The binder covers a largely hydrophobic surface on the C-terminal domain of an agglutinin domain-containing protein from Xenorhabdus, formed by strands and loops rich in aromatic side chains. The binder is a nanobody, numbered sequentially along its chain rather than by an antibody scheme. However plausible, all structures and binding effects here are predictions, not measurements.

Target sequence: MEKTWPDIKFNLLTFRVLDPFYKLVSENKVGEIYKASALEHFKYRKKSFDCDDFCFVYKAQASKEAYINDENFGYAIGIILGFRRKSAHSVNIYIDRDLKVKIIEPQNGNIINAEDWDYTPYYVLM

Starting nanobody: QVQLVESGGGLVQAGGSLRLSCAASGSGLIPLMTGWYRQAPGKQRELVAAINILGKIDYADSVKGRFTLSRDNAKNTVYLQMNSLKPEDTAVYYCNVGTRSGYWGQGTQVTVSS

The predicted pose of the binder on its target:
Amino acid sequence: MEKTWPDIKFNLLTFRVLDPFYKLVSENKVGEIYKASALEHFKYRKKSFDCDDFCFVYKAQASKEAYINDENFGYAIGIILGFRRKSAHSVNIYIDRDLKVKIIEPQNGNIINAEDWDYTPYYVLM
Amino acid sequence: QVQLVESGGGLVQAGGSLRLSCAASGSGLIPLMTGWYRQAPGKQRELVAAINILGKIDYADSVKGRFTLSRDNAKNTVYLQMNSLKPEDTAVYYCNVGTRSGYWGQGTQVTVSS
């Protein structure tokens, strides 16, 4: 887990962590947050509701769920930006209870291991 | 409640080694970035090394090649292996999580004699 993307340069400016501690999340919890976000009912719209907007809505829902559940710390869920040949993409990143780094695509709710993500990451915000 | 517990400091002769530990306690909670800082008498606290959850590590130039940062996920502990120690490494070493204004440990004294 700690060697996810061993060849990618991250530093204090490109991996931003806003809180000292985060609560690890199960895949079930990640799915519950997705359902609560209602993102499955949104359609991609160039410029006004594109990939980063999906990520902001999902992250905001995660913050609301932490509040609703009386959590002392926010969930280990963030946003990751990546690049591939002719395109850039953003999705949500999370850390599960086994300390595995995973990706959820907020446009459809699909979850993959971070090492299987088809983009080269360049920025993380937690 | 969450606690950071620092250990491993002490007195060592120049050229020697020490291993510092920073253990985080708390059910289901994890820091996504852990750093070691040090402060010598009369000087400002400075970054020594930091590691994030993705395994990327930044080292201060003054310690590169001599210090190694690593993490044991099973123990939720970050280790700073300090080799080839010099008198100028003498300082109180602090563990910090998250942002620079975040949670700090109590500090552990490292003294390197010539």

Initially, CDR1 lies along the target's loop from Phe21 to Leu24, CDR2 meets its Trp5, Phe10 and Phe15, and CDR3 rests against its Pro20 and Phe21. Each design modifies the running best and is compared with it.

## Design 1

G28A with G98K is predicted to impair binding. In CDR1, Gly28 forms a backbone hydrogen bond with target Leu24 that alanine loses, perhaps because the loop favors glycine's flexibility. In CDR3, Lys98 only grazes target Leu12, offering little in return.

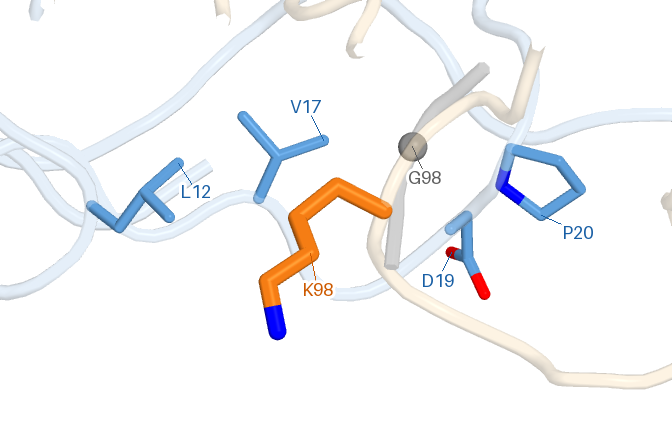
G98K near target Leu12, Val17, Asp19 and Pro20, with the old side chain gray, the new one orange and target residues blue. Throughout, dashed lines are the polar contacts of just the one model drawn; the text goes by what most predictions agree on, which may be fewer bonds.

## Design 2

With I53L and G55N in CDR2, predicted affinity is far lower. Ile53 ordinarily fits against target Met1, Phe15 and Ile95, while Gly55 has no lasting contact. No reliable pose emerges to show what is disturbed.

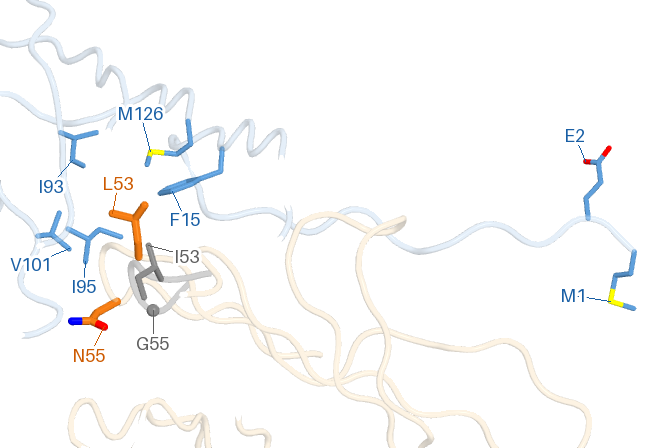
I53L and G55N beside target Met1, Phe15 and Ile95.

## Design 3

G28I and L54F make the modelled interaction much weaker. Leu54 in CDR2 nestles among target Trp5, Phe10, Phe15 and Val101. A rigid ring may crowd this pocket, or isoleucine may disrupt Gly28's backbone bond, but the complex is too uncertain to tell.

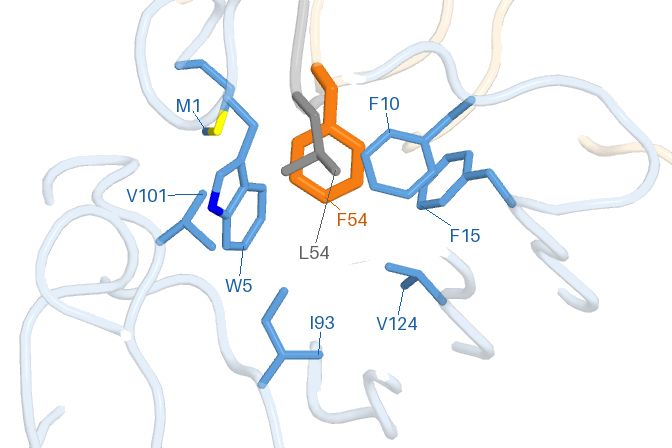
L54F among target Trp5, Phe10, Phe15 and Val101.

## Design 4

L29V and P31I in CDR1 leave predicted affinity about the same. Val29 keeps target Phe73 and trades Lys23 for Phe21, which Ile31 touches just as proline does. Contacts elsewhere are both gained and lost, suggesting an even exchange of hydrophobic packing.

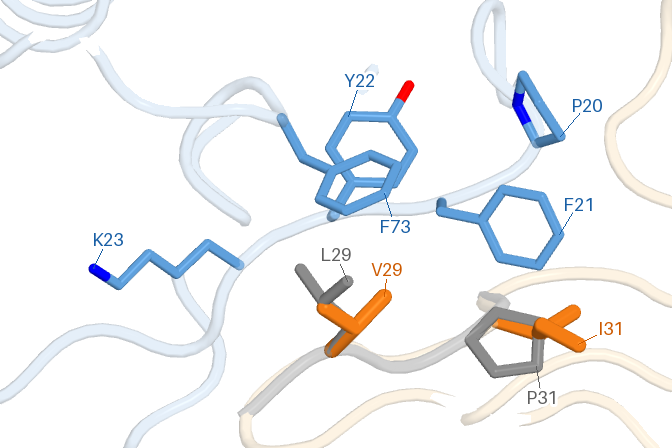
L29V and P31I by target Phe21, Lys23 and Phe73.

## Design 5

L29Y with T99G is predicted to improve binding. Tyr29 retains leucine's contacts with target Lys23 and Phe73, adds Tyr22 and Asn72, and hydrogen-bonds to Glu71 and the Asn72 backbone. A ring tipped with a hydroxyl seems well suited to this partly polar site. In CDR3, Gly99 gives up only threonine's faint contacts with target Val17 and Leu18. Both changes enter the running best, their contributions unseparated.

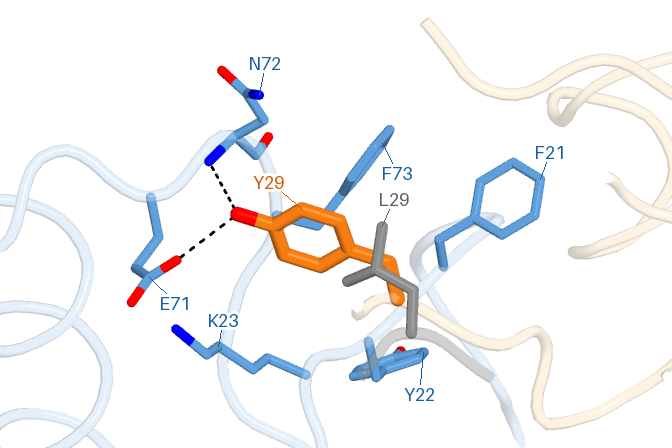
L29Y with target Tyr22, Lys23, Glu71, Asn72 and Phe73.

## Design 6

After G28Y and N52I, the modelled interaction gets weaker. Tyr28 leans on target Lys23, which glycine only brushes in the running best. In CDR2, Ile52 adds target Phe10 to asparagine's contact with Phe15. The extra packing does not explain the decline.

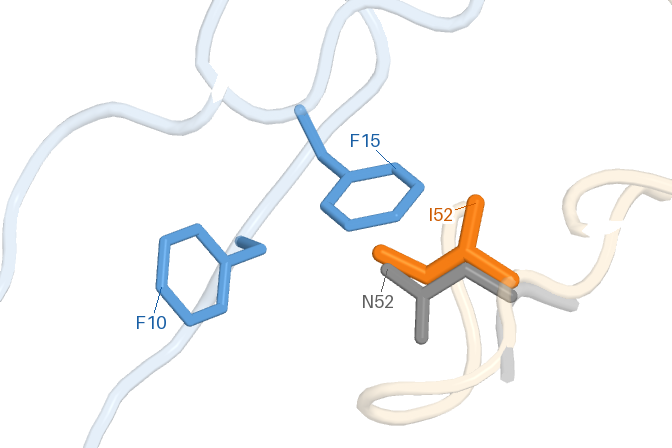
N52I next to target Phe10 and Phe15.

## Design 7

Predicted affinity is lower with Y29L and N52H. Restoring leucine keeps target Lys23 and Phe73 but removes both of tyrosine's hydrogen bonds, while His52 loses target Phe15 and scarcely reaches Met1. The pose shifts, drawing binder Leu32 off target Tyr22 and Met126. This supports a role for Tyr29 without isolating it.

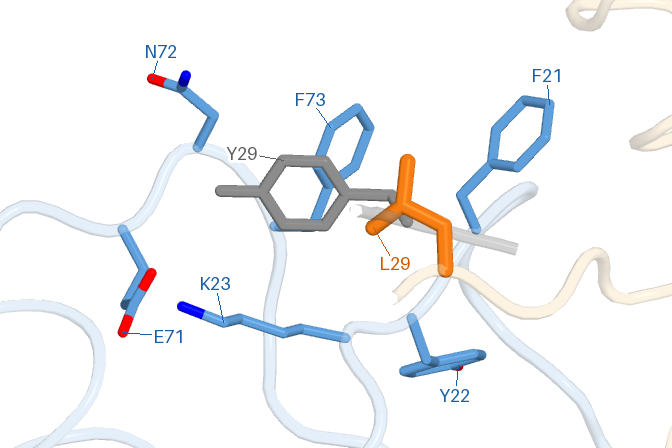
Y29L facing target Lys23, Glu71, Asn72 and Phe73.

## Design 8

I30V and G55N have little effect on predicted binding. Val30 in CDR1 preserves the backbone hydrogen bond to target Tyr22 and the packing against Leu24, so isoleucine's extra carbon appears dispensable. Asn55, like glycine, only skims the target's N-terminus. Its tolerance here casts suspicion on I53L in design 2.

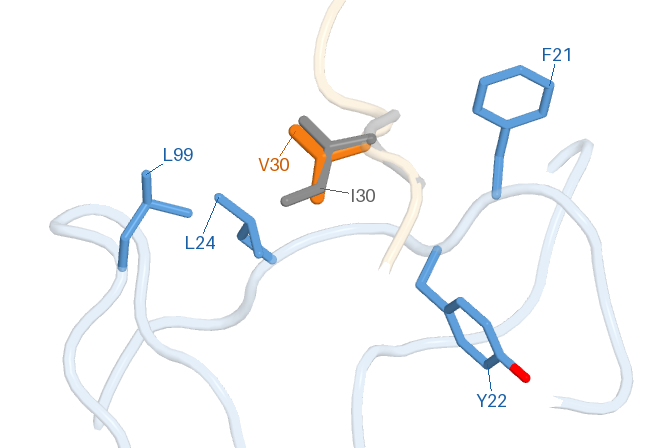
I30V alongside target Tyr22 and Leu24.

## Design 9

Together, I53T and L54I are predicted to impair binding. The smaller, polar Thr53 exchanges target Ile95 for Met1. Ile54 holds target Phe15 and Val101 but loses Trp5 and Phe10, perhaps because branching nearer the backbone fills the pocket less well.

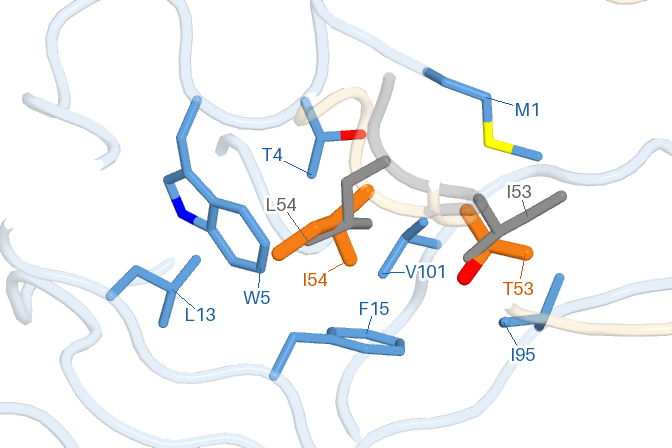
L54I and I53T near target Met1, Trp5, Phe15, Ile95 and Val101.

## Design 10

The modelled interaction gets far weaker with L32W and L54K, and no dependable pose is found. Leu32 in CDR1 normally sits against target Val17, Tyr22 and Met126, where tryptophan may be too bulky. Lysine would bring a charge into the hydrophobic pocket that holds Leu54.

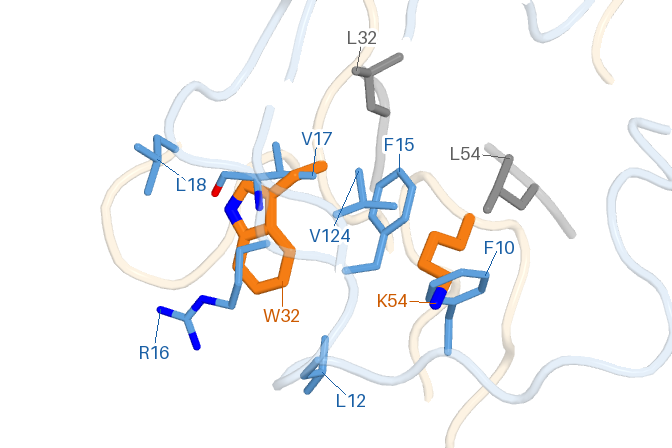
L54K and L32W laid onto the earlier design's pose, near target Phe10, Phe15 and Val17.

## Design 11

L54A and G102A lower predicted affinity sharply. Ala54 keeps none of leucine's four pocket contacts, probably because a methyl group cannot reach them. In CDR3, Ala102 loses just a glancing touch on target Pro20, making the emptied pocket the likelier cause.

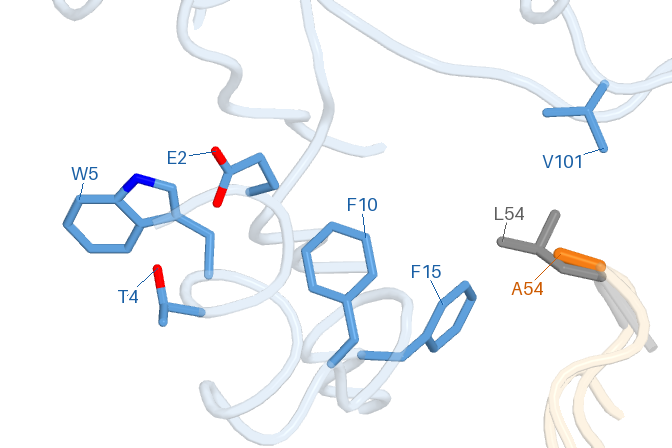
L54A opposite target Trp5, Phe10, Phe15 and Val101.

## Design 12

Y29E with M33I is predicted to impair binding severely, leaving the pose unresolved. Glutamate would replace Tyr29's ring with a negative charge near target Glu71, inviting repulsion. Isoleucine may also fit poorly where the flexible Met33 of CDR1 lies across target Leu12, Phe15 and Val17.

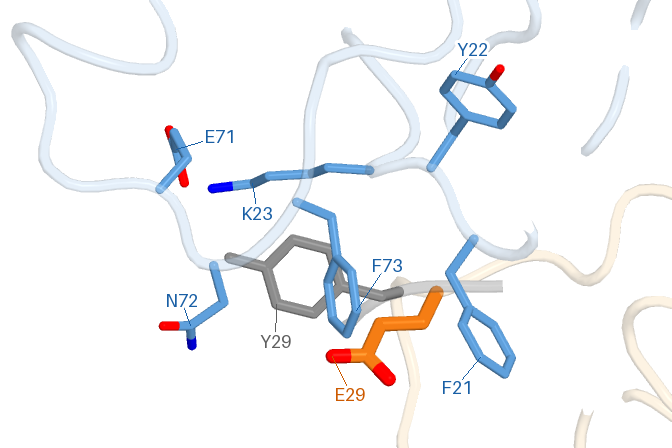
Y29E near target Lys23, Glu71 and Phe73.

## Design 13

For P31N and K56R, predicted affinity is much lower, with no trustworthy pose. Asparagine removes the nonpolar proline ring that meets target Phe21. In CDR2, Lys56 touches target Phe10 and hydrogen-bonds to the backbone of Trp5, Pro6 and Ile8, an arrangement that arginine's broad, flat tip may not reproduce.

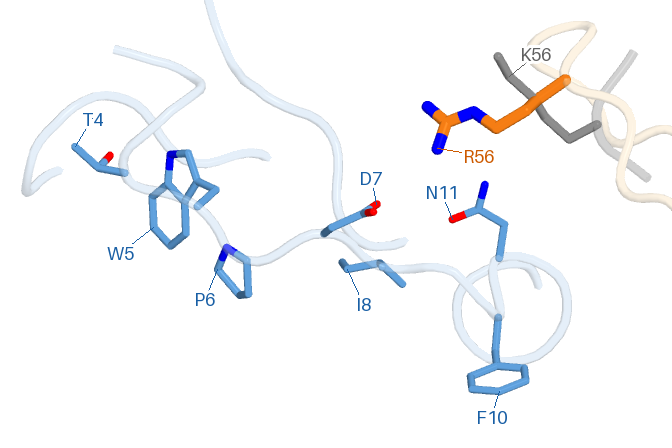
K56R beside target Trp5, Pro6, Ile8 and Phe10.

## Design 14

P31V and L54V greatly weaken the modelled interaction, and the binder cannot be placed with confidence. Since isoleucine can replace Pro31 against target Phe21 in design 4, the likelier problem is that Val54 falls short of the aromatic residues leucine reaches.

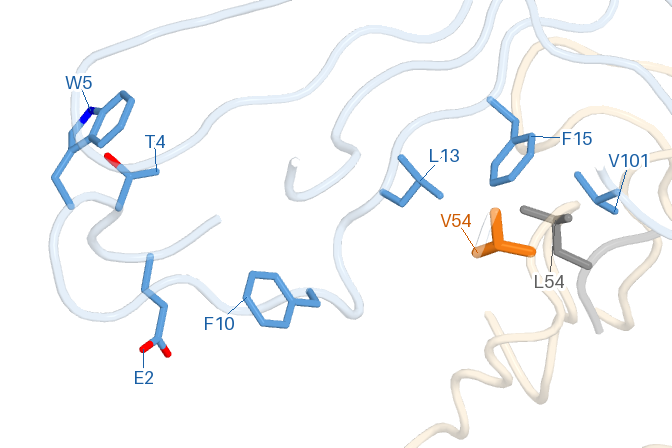
L54V with target Trp5, Phe10, Phe15 and Val101.

## Design 15

With M33E and G98R, the modelled interaction gets stronger. Glu33 retains target Phe15 and Val17, presumably through its nonpolar stem, but loses Leu12. Arg98 has no stable contact, where glycine skims target Val17, Asp19 and Pro20. The gains lie elsewhere: binder Ile51 and Arg71 reach target Met1, and binder Arg100 hydrogen-bonds to the backbone of target Leu18, although Leu54 loses target Phe10. The benefit may therefore be indirect. Both changes join the running best.

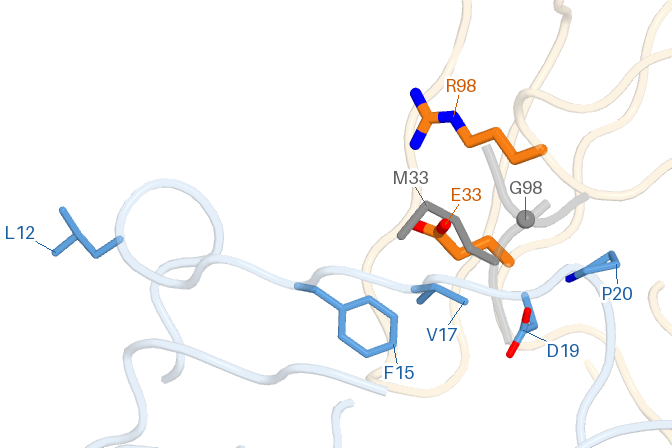
M33E and G98R around target Leu12, Phe15, Val17, Asp19 and Pro20.

## Design 16

G55Q and R100S lower predicted affinity. Gln55 rests on target Lys3, which glycine only grazes, but Ser100 in CDR3 loses arginine's bond to target Leu18 and its packing against Asp19 and Pro20. Binder Ile51 and Tyr103 also lose target Met1 and Phe21, respectively. These losses probably outweigh the gain.

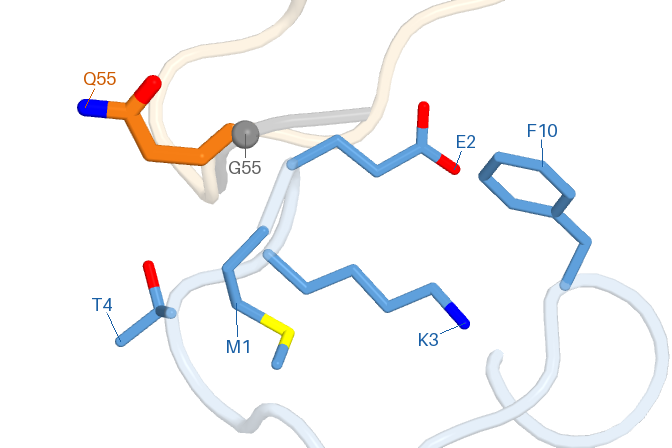
G55Q by target Met1, Glu2 and Lys3.

## The resulting interface

Design 15 is the best overall, carrying L29Y, M33E, G98R and T99G. Its predicted binding is far stronger than that of the starting nanobody, although the modelled interface is only moderately confident.

Final nanobody: QVQLVESGGGLVQAGGSLRLSCAASGSGYIPLETGWYRQAPGKQRELVAAINILGKIDYADSVKGRFTLSRDNAKNTVYLQMNSLKPEDTAVYYCNVRGRSGYWGQGTQVTVSS

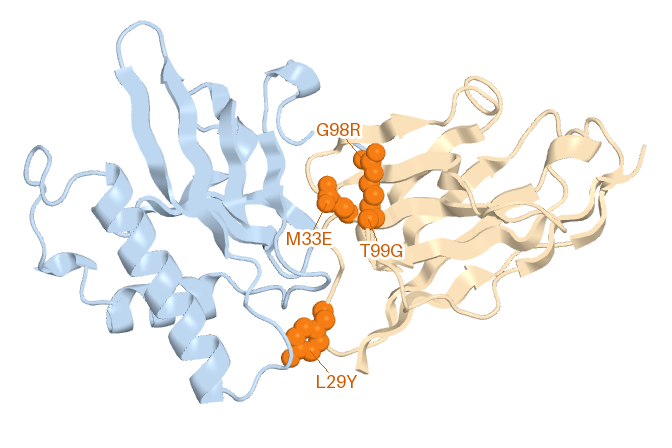
The final complex, with the target pale blue, the binder pale orange and side chains that differ from the start as orange spheres.

Because the changes come in pairs, individual preferences remain inferences. In CDR1, the predictions favor glycine at 28 and isoleucine or valine at 30, whose backbones pair with target Leu24 and Tyr22. They favor tyrosine at 29, spanning target Phe73 and Glu71, a nonpolar residue at 31 against target Phe21, and leucine at 32. Glutamate at 33 is favored in combination with Arg98.

In CDR2, the predictions favor Asn52 and Ile53 against target Phe15, Lys56 beside target Phe10, and especially Leu54 in the pocket of target Trp5, Phe15 and Val101. In CDR3, they favor Arg100 reaching the target's Leu18 backbone. Changes to avoid are side chains at 28, a negative charge at 29, extra bulk at 32 and replacement of Leu54, where smaller, larger, differently branched and charged residues all accompany weaker predicted binding.